A tryptophan near the end of the target's chain is the landmark of this site: a broad aromatic face on a helix, beside a patch of leucines and isoleucines and a strip of charged side chains. The target is a DUF4143 domain-containing protein from a Methanosarcinales archaeon, and the binder is a 93-residue minibinder. The structures and binding effects described here all came from computation; none was measured.

Target sequence: MSCMADINFISLVPKYGKLKEQFANPKKVYLIDTGLINAIALEFSSDIGRLYENIVFIELKRREKEIYYWKNKHECDFLVKDGEEVEEVIQVCYDLTEENREQEINGITEAMDEFRLGRGLVITGDLGGEEEISCGTISYKPLWKWLLD

Starting binder: MKYKIKDLEVSAMAIDEDYFIFIIRLEFKGKKRVLILTNNGDEFFPGDKEDLKEIAKELLKILEKDEVPIKSINIDPKEAKEILKKTVKKLLN

Predicted complex (target, then binder):
């Protein structure tokens, strides 16, 4: 049975105008495939985090990965599948702070537990290292280093 | 001595009608490098600024020869190439 029901991709839109209010949740990454460009462009031009998410999306597509986002109680930006299995879970967080840590990390932690993965990856602006948590290890890697893997 | 770019790979994505992201991979001075550019002036290069200038000059020469394969999302590769040329020219100015 496929577990692909809650799948969204980052997508491109043409030149923008004003964003409609139906995009009121800026934490979600939506697949937008139309001539409507105003919502995504506005968020991207002022949001380095969304730029980083797009860069990760481009790179995963270059690596020919099958990708999804996952949402249960919290969101995880990217699930990477290999055949029937989730092989990797990735959260993108440009600037991890004490104030946003729970929000940014809980999604990937839930995904690691759900898919029984011992490791999760958080892509950052410049933070590196590893953190042991109850369900495994979170690796923190700056985007530029991850792009050179 | 004059260094050349090797193993050039370019990925491009149009985020908006007028907003494009380029991820440029290459080898320069024996090291694998990544350069991220947008046509809105964003630039990221983890390395020496003098290397970046040299890379930009050599990259522009390559782009003018018409033989750069660009993997693109939501943009025609020929259009992406022209936008990248303009973006690299701005980087040199």
């Amino acid at each position: 049975m496929s577990c692909m029901a809650d799948i969204n991709f980052i997508s491109l839109v043409p030149k923008y105008g004003k964003l409609k209010e139906q995009f009121a949740n800026p934490k979600k990454v939506y697949l937008i495939d139309t001539g409507l460009i105003n919502a995504i462009a506005l968020e991207f031009s002022s949001d380095i985090g969304r730029l980083y998410e797009n860069i990760v999306f481009i790179e995963l597509k270059r690596r020919e990965k099958e990708i999804y986002y996952w949402k249960n109680k919290h969101e995880c930006d990217f699930l990477v599948k290999d055949g029937e299995e989730v092989e990797e879970v990735i959260q993108v967080c440009y600037d991890l702070t004490e104030e946003n840590r729970e929000q940014e990390i809980n999604g990937i932690t839930e995904a690691m537990d759900e898919f029984r993965l011992g490791r999760g990856l958080v892509i950052t602006g410049d933070l590196g290292g590893e953190e042991e948590i109850s369900c495994g290890t979170i690796s923190y890697k700056p985007l530029w280093k991850w792009l050179l893997d | 001595m004059k260094y050349k770019i090797k193993d050039l790979e370019v990925s491009a994505m149009a985020i908006d009608e007028d907003y494009f992201i380029f991820i440029i991979r290459l080898e320069f001075k024996g090291k694998k490098r990544v350069l991220i550019l947008t046509n809105n002036g964003d630039e990221f290069f983890p390395g020496d600024k003098e290397d970046l200038k040299e890379i930009a000059k050599e990259l522009l020469k390559i782009l003018e020869k018409d033989e750069v394969p660009i993997k693109s999302i939501n943009i025609d590769p020929k259009e992406a190439k022209e936008i990248l040329k303009k973006t690299v020219k701005k980087l040199l100015n």

That tryptophan is Trp144 of the target. In the starting model, the binder's Phe44 and Pro46 covered it, while Val34 and Ile36 reached the neighbouring Leu147 and Leu148. Binder residues Met13, Ile21 and Ile23 lay over a greasy helical stretch of the target that includes Leu51, Ile55, Phe57 and Ile58. Charge framed the patch: binder Glu9 paired with target Arg62, and binder Arg25 paired with target Glu59. Ile73 rested against Phe57 and Lys61. This design was the first incumbent.

### Mutant 1: E9K with I21V

Both substitutions fell on strands facing the target. Glu9 held a salt bridge with the target's Arg62, and Ile21 sat against Leu51, Ile55 and Ile58. The pair was predicted to be strongly deleterious, so the incumbent stayed. The model could not place the mutant reliably, leaving no new contacts to read. Lys9 would set positive charge against Arg62, a likely problem, but the share due to I21V is unknown.

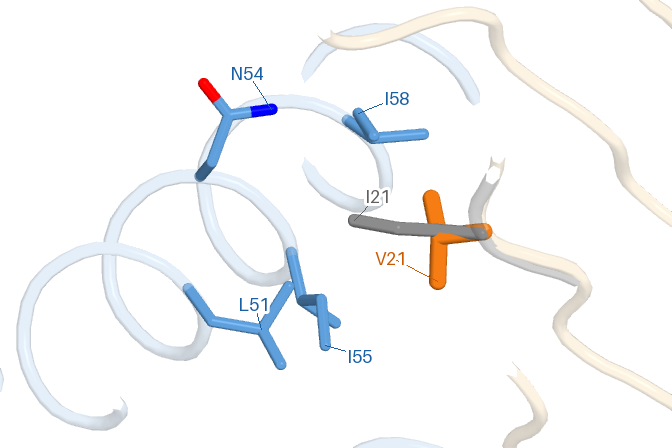
Close-up of I21V, with the old side chain in gray, the new one in orange and target residues Leu51, Asn54, Ile55 and Ile58 in blue. Only one of the repeated predictions is pictured each time, with dashes for its possible hydrogen bonds; the discussion ignores those that don't recur across predictions.

### Mutant 2: I15L

Ile15, on the binder's first strand, had no lasting contact with the target. With leucine there, the mutant was a poorer predicted binder and was dropped. Leu15 now rested on the target's Asn54, but the pose moved and Ile21 lost its contact with Ile58. Trading a greasy-on-greasy contact for one with a polar residue may explain the drop.

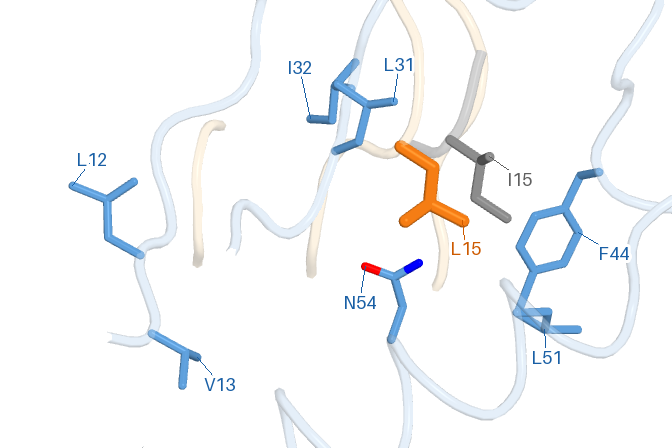
Close-up of I15L near target residues Leu31, Ile32, Leu51 and Asn54.

### Mutant 3: E17K with V34T

Glu17, in a loop, touched nothing consistently, whereas Val34 packed against the target's Leu147 and Leu148. Computed binding went down sharply, and the incumbent was kept. Again the predicted pose was too uncertain to assign contacts. Threonine is more polar than valine and probably suits two leucines less well, though E17K could have contributed.

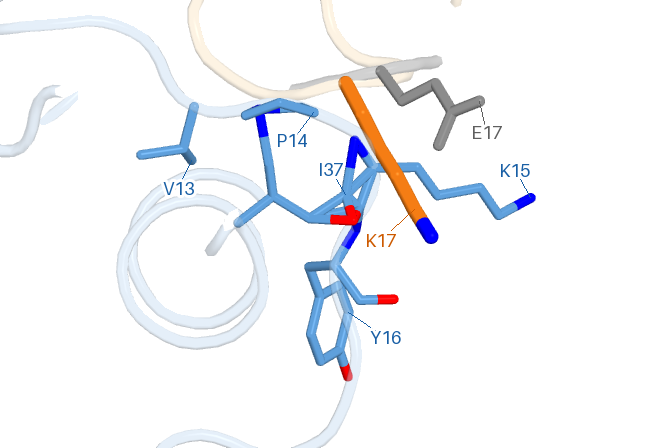
Close-up of E17K, with the mutant laid onto the earlier design's pose, near target residues Pro14, Lys15, Tyr16 and Ile37.

### Mutant 4: E43V

Glu43, on the fourth strand, carried a negative charge but had no steady partner on the target. Its replacement by valine was predicted to be beneficial, and this mutant became the incumbent. The pose shifted, and Val43 lightly touched the target's Val29 and Leu31. Swapping an unpaired charge for a hydrophobic side chain near two others plausibly helped.

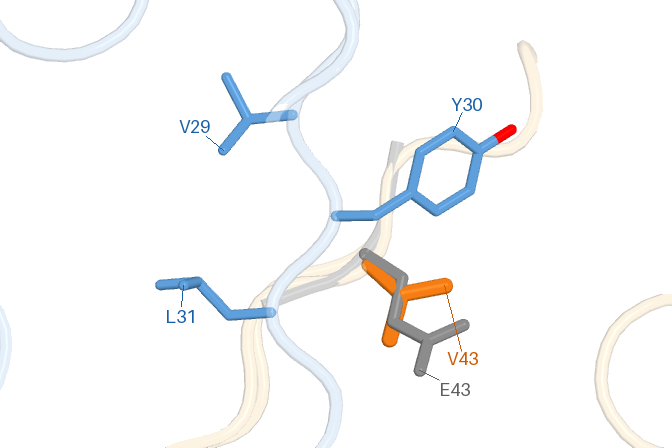
Close-up of E43V, with the old binder laid onto the new pose, near target residues Val29, Tyr30 and Leu31.

### Mutant 5: G41L

Gly41 only grazed the target's Lys28. The leucine substitution was predicted to destabilize the complex, and the Val43 design remained the incumbent. Leu41 found no lasting contact of its own. The pose shifted and Ile73 gained Ile58, so the contacts do not explain the loss.

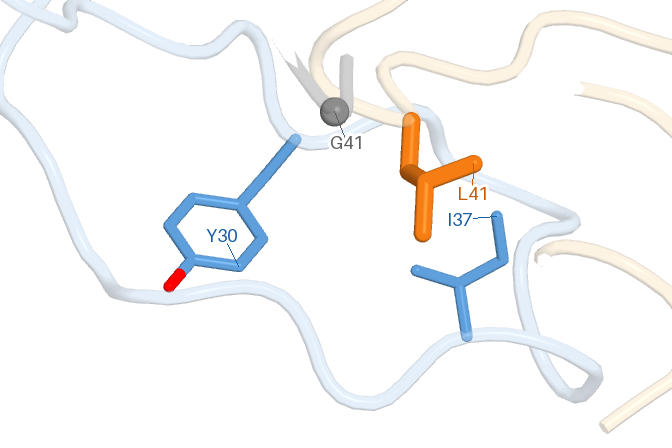
Close-up of G41L near target residues Tyr30 and Ile37.

### Mutant 6: M13I

In the incumbent, Met13 lay across the target's Asn54, Phe57 and Ile58. Changing it to isoleucine made a far poorer predicted binder, which was not carried forward. Ile13 kept Phe57 and Ile58 but lost Asn54, and the pose shifted. Methionine's longer side chain probably covers this surface better.

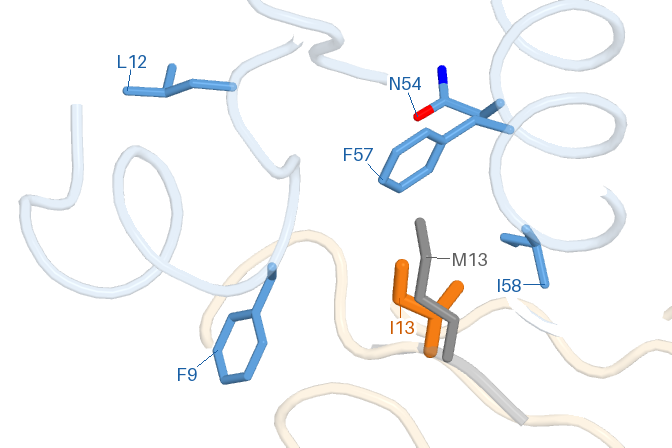
Close-up of M13I near target residues Asn54, Phe57 and Ile58.

### Mutant 7: E17N with F44L

Glu17 brushed the target's Met4, and Phe44 stacked its bulk against Trp144. Together the substitutions were predicted to stabilize the complex, and the double mutant became the incumbent. Asn17 touched nothing steadily. Leu44 left Trp144 and made light contacts with Ile37, Ile40, Leu51, Tyr52 and Ile55, while Met13 lost Asn54. Leucine may suit that largely aliphatic pocket, but the gain cannot be divided between the two edits.

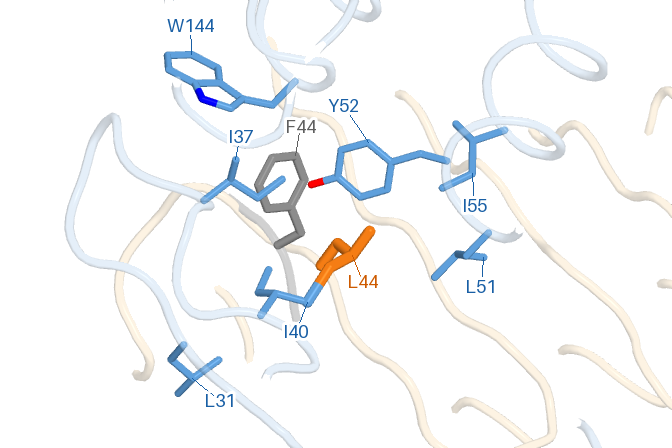
Close-up of F44L near target residues Ile37, Ile40, Leu51, Tyr52, Ile55 and Trp144.

### Mutant 8: V34M

Val34 still packed on the target's Leu147 and Leu148. With methionine in its place, computed binding went down and the incumbent held. Met34 kept both leucines and added Trp144, yet the pose shifted and neighbouring Ile36 lost Leu147. The longer side chain may have gained its own contact at its neighbour's expense.

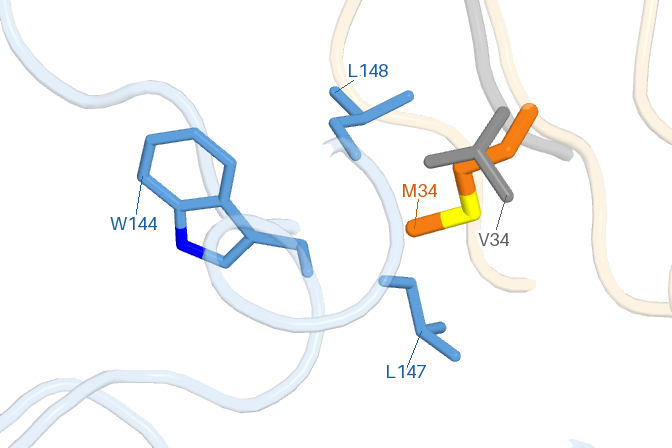
Close-up of V34M near target residues Trp144, Leu147 and Leu148.

### Mutant 9: F45V with L52F

Phe45 made a slight contact with the target's Ile40; Leu52, on the binder's first helix, made none. This double mutant was a poorer predicted binder and was set aside. Neither new side chain held a steady contact, and the pose shifted. Losing the aromatic ring at 45 is one possible cause, but L52F cannot be ruled out.

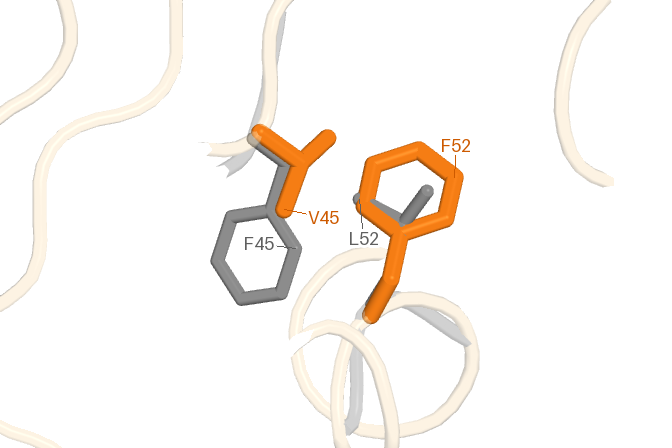
Close-up of F45V and L52F, with the old binder laid onto the new pose and no target residue close enough to be drawn.

### Mutant 10: F45L

Here position 45 was tested alone, starting from the same phenylalanine and its light touch on Ile40. The leucine substitution, too, was predicted to be deleterious, and the incumbent stayed. Leu45 kept the touch on Ile40, although the pose moved. The contacts therefore do not account for the result; a missing aromatic ring is the feature shared with F45V.

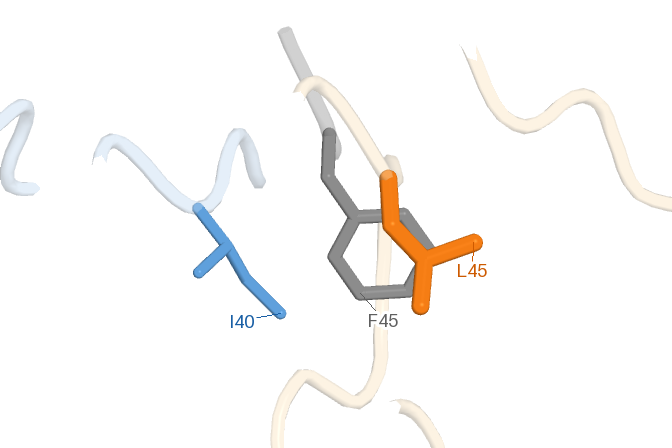
Close-up of F45L near target residue Ile40.

### Mutant 11: P46K

Pro46, in a loop, packed on the target's Trp144. Its replacement by lysine was predicted to be essentially neutral, so the incumbent was retained. Lys46 stayed on Trp144 and added a salt bridge with the target's Asp33. Leu44 also gained Tyr52, but Ile36 lost Leu147. These gains and losses may have roughly cancelled.

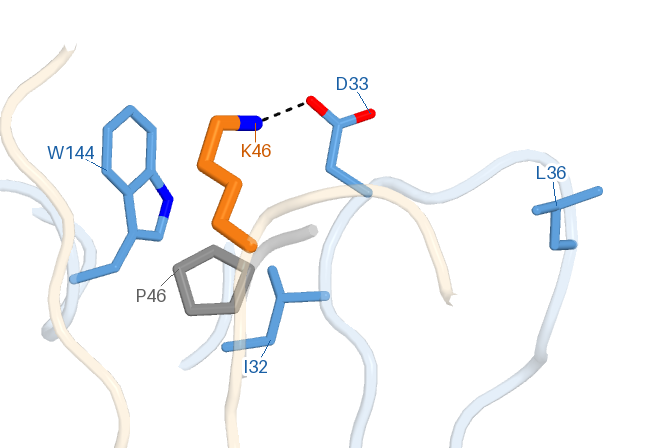
Close-up of P46K near target residues Ile32, Asp33, Leu36 and Trp144.

### Mutant 12: P46Y

The same proline, still resting on Trp144, was next replaced by tyrosine. Computed binding went down by a large margin, and the incumbent was unchanged. No dependable pose emerged, so Tyr46 has no contacts to report. A bulky, rigid ring may fit poorly where a flexible lysine was tolerated.

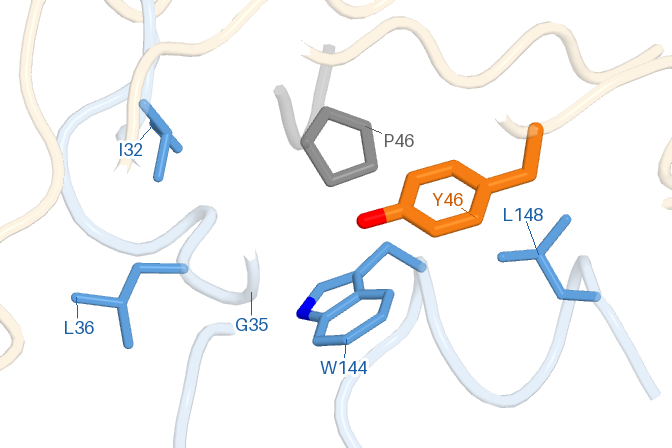
Close-up of P46Y, with the mutant laid onto the earlier design's pose, near target residues Ile32, Leu36, Trp144 and Leu148.

### Mutant 13: G41K with G47S

Neither glycine had a steady contact with the target in the incumbent. Changing both gave a poorer predicted binder, which was not kept. Lys41 and Ser47 were equally without contacts. The pose shifted, with Met13 gaining Asn54 and Ile15 gaining Ile32, so the contacts give no reason for the decline.

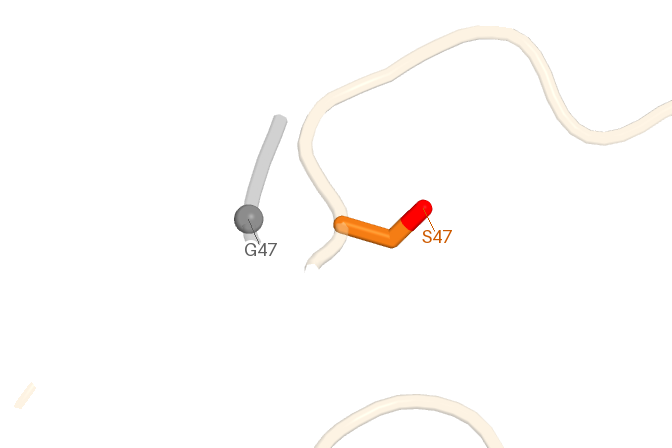
Close-up of G47S, with the old binder laid onto the new pose and no target residue close enough to be drawn.

### Mutant 14: K71D with I73Y

Both positions lie on the fifth strand. Lys71 skimmed the target's Arg62 and Glu64, and Ile73 packed on Lys61. The pair was predicted to be deleterious, leaving the incumbent in place. Asp71 made no steady contact, and Tyr73 only grazed Lys61 and Arg62, although Leu44 gained Tyr52. Weaker packing at 73 may have hurt, but K71D confounds the reading.

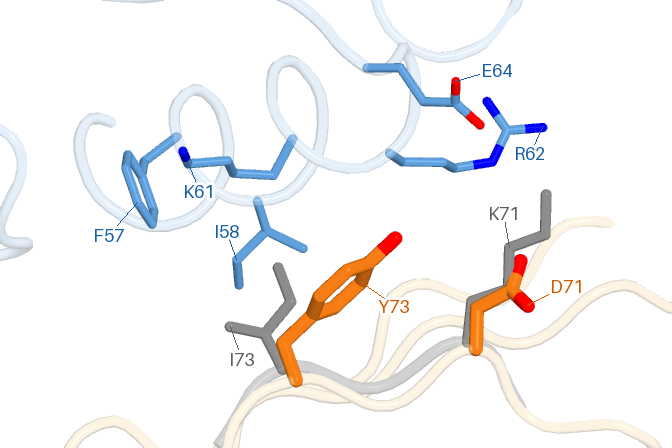
Close-up of I73Y and K71D near target residues Phe57, Ile58, Lys61, Arg62 and Glu64.

### Mutant 15: I15D with R33Y

By now Ile15 packed on the target's Asn54, and Arg33 lightly touched Leu148. With both replaced, the complex was predicted to be destabilized, and the incumbent survived. Asp15 moved to the target's Asn8, Tyr33 kept its light touch on Leu148, and Ile36 lost Leu147. Aspartate brought a charge with no opposite partner, a plausible cost, though R33Y was not tested separately.

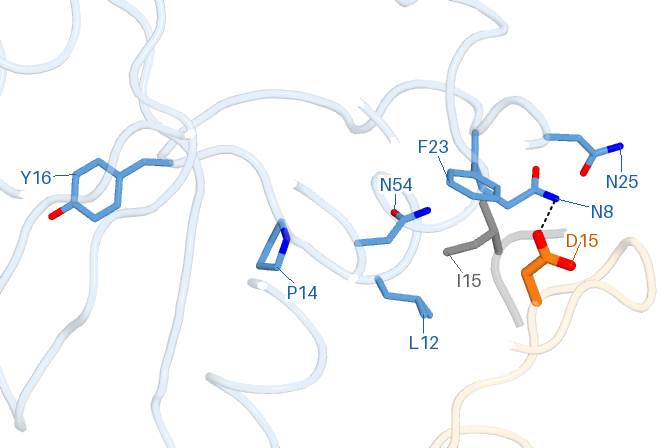
Close-up of I15D near target residues Asn8, Pro14, Tyr16, Asn25 and Asn54.

### Mutant 16: I15L with I73V

Ile15 sat on Asn54 and Ile73 on Lys61 before this pair of substitutions. The mutant was a far poorer predicted binder, and the incumbent remained. Leu15 held Asn54 and added Ile32, while Val73 only brushed Ser11 and Lys61. Valine's smaller size may explain the weakened contact at 73, but the two effects were not separated.

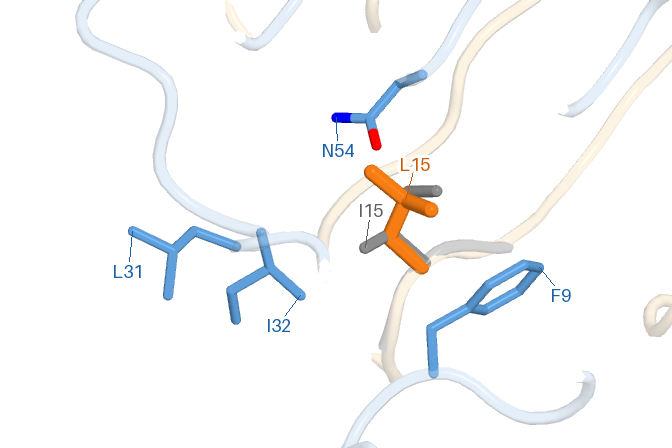
Close-up of I15L, with the old binder laid onto the new pose, near target residues Phe9, Leu31, Ile32 and Asn54.

### Mutant 17: R25I with L52M

Arg25 did several jobs at once: a salt bridge with the target's Glu59, packing on the like-charged Arg62, and a side-chain hydrogen bond to the backbone of Leu147. Leu52 touched nothing. The combination was predicted to be severely deleterious and was rejected. Ile25 merely grazed Glu59 and Leu147, and Met52 made no contact. Isoleucine cannot form a salt bridge, which probably mattered most.

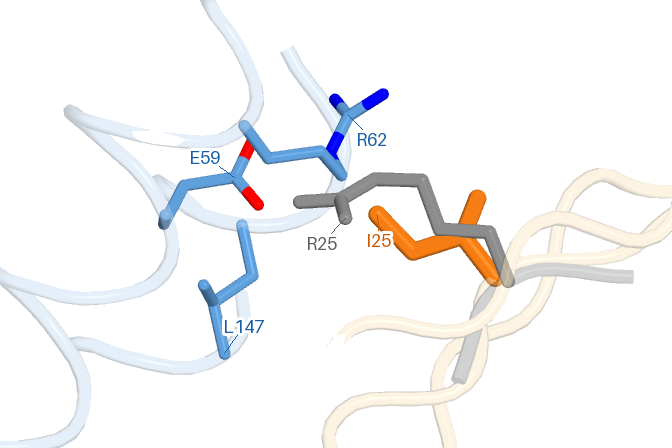
Close-up of R25I near target residues Glu59, Arg62 and Leu147.

### Mutant 18: I15A with R25I

Arg25 held the same network, and Ile15 packed on Asn54. Computed binding again went down by a wide margin, so the incumbent stood. Ala15 touched nothing, and Ile25 only skimmed Leu147 and Leu148. Ile23 gained Leu147, and Lys32 packed on Leu148 and hydrogen-bonded to its backbone, but Val34 lost Leu148. The new contacts evidently did not make up for the missing charge pair, though I15A may share the blame.

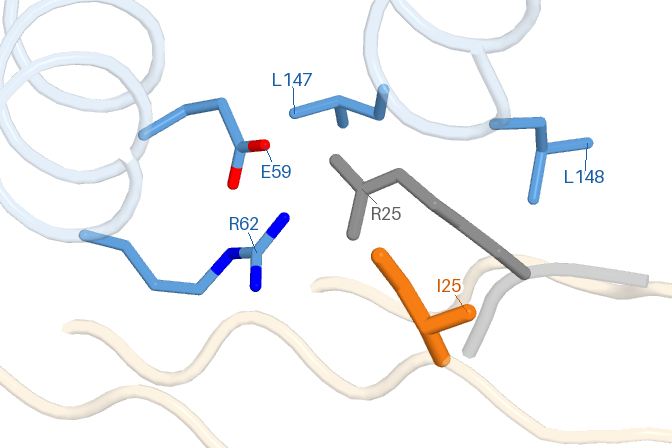
Close-up of R25I near target residues Glu59, Arg62, Leu147 and Leu148.

### The final design and what this target wants

The best design overall was the double mutant E17N with F44L, built on E43V. It was a far better predicted binder than the starting design, with a confidently modelled interface.

Final binder: MKYKIKDLEVSAMAIDNDYFIFIIRLEFKGKKRVLILTNNGDVLFPGDKEDLKEIAKELLKILEKDEVPIKSINIDPKEAKEILKKTVKKLLN

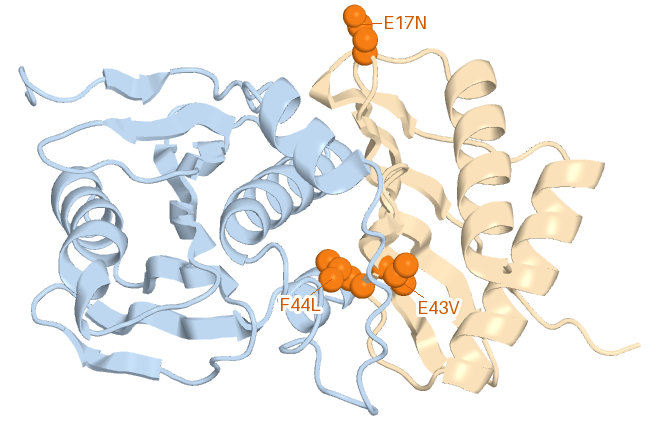
The whole final complex, with the target in pale blue, the binder in pale orange and the side chains that differ from the start as orange spheres.

The predictions favor a greasy centre with matched charges at its edge. Arginine at binder position 25 looks most valuable, answering Glu59 and reaching the Leu147 backbone; both mutants without it fell far, though each carried a second edit. Glutamate at 9 suits Arg62, and a lysine there is best avoided, with the caveat that E9K was tested only alongside I21V.

Over the target's hydrophobic helix, methionine at 13 was clearly preferred to isoleucine. Isoleucines at 21 and 23 fill the same surface, although 23 was never varied. At 15, isoleucine outperformed leucine alone, and the mutants with aspartate or alanine there also lost, in company with other edits. Isoleucine at 73 is the safer choice on the same mixed evidence.

Toward Leu147 and Leu148, a compact valine at 34 was favored over methionine, and probably over threonine. Proline or lysine at 46 can cover Trp144, but tyrosine should be avoided. Valine at 43 was favored over an unpaired glutamate, and leucine at 44 is promising, though it arrived with E17N. Phenylalanine at 45 and glycine at 41 are worth keeping even though their contacts do not show why.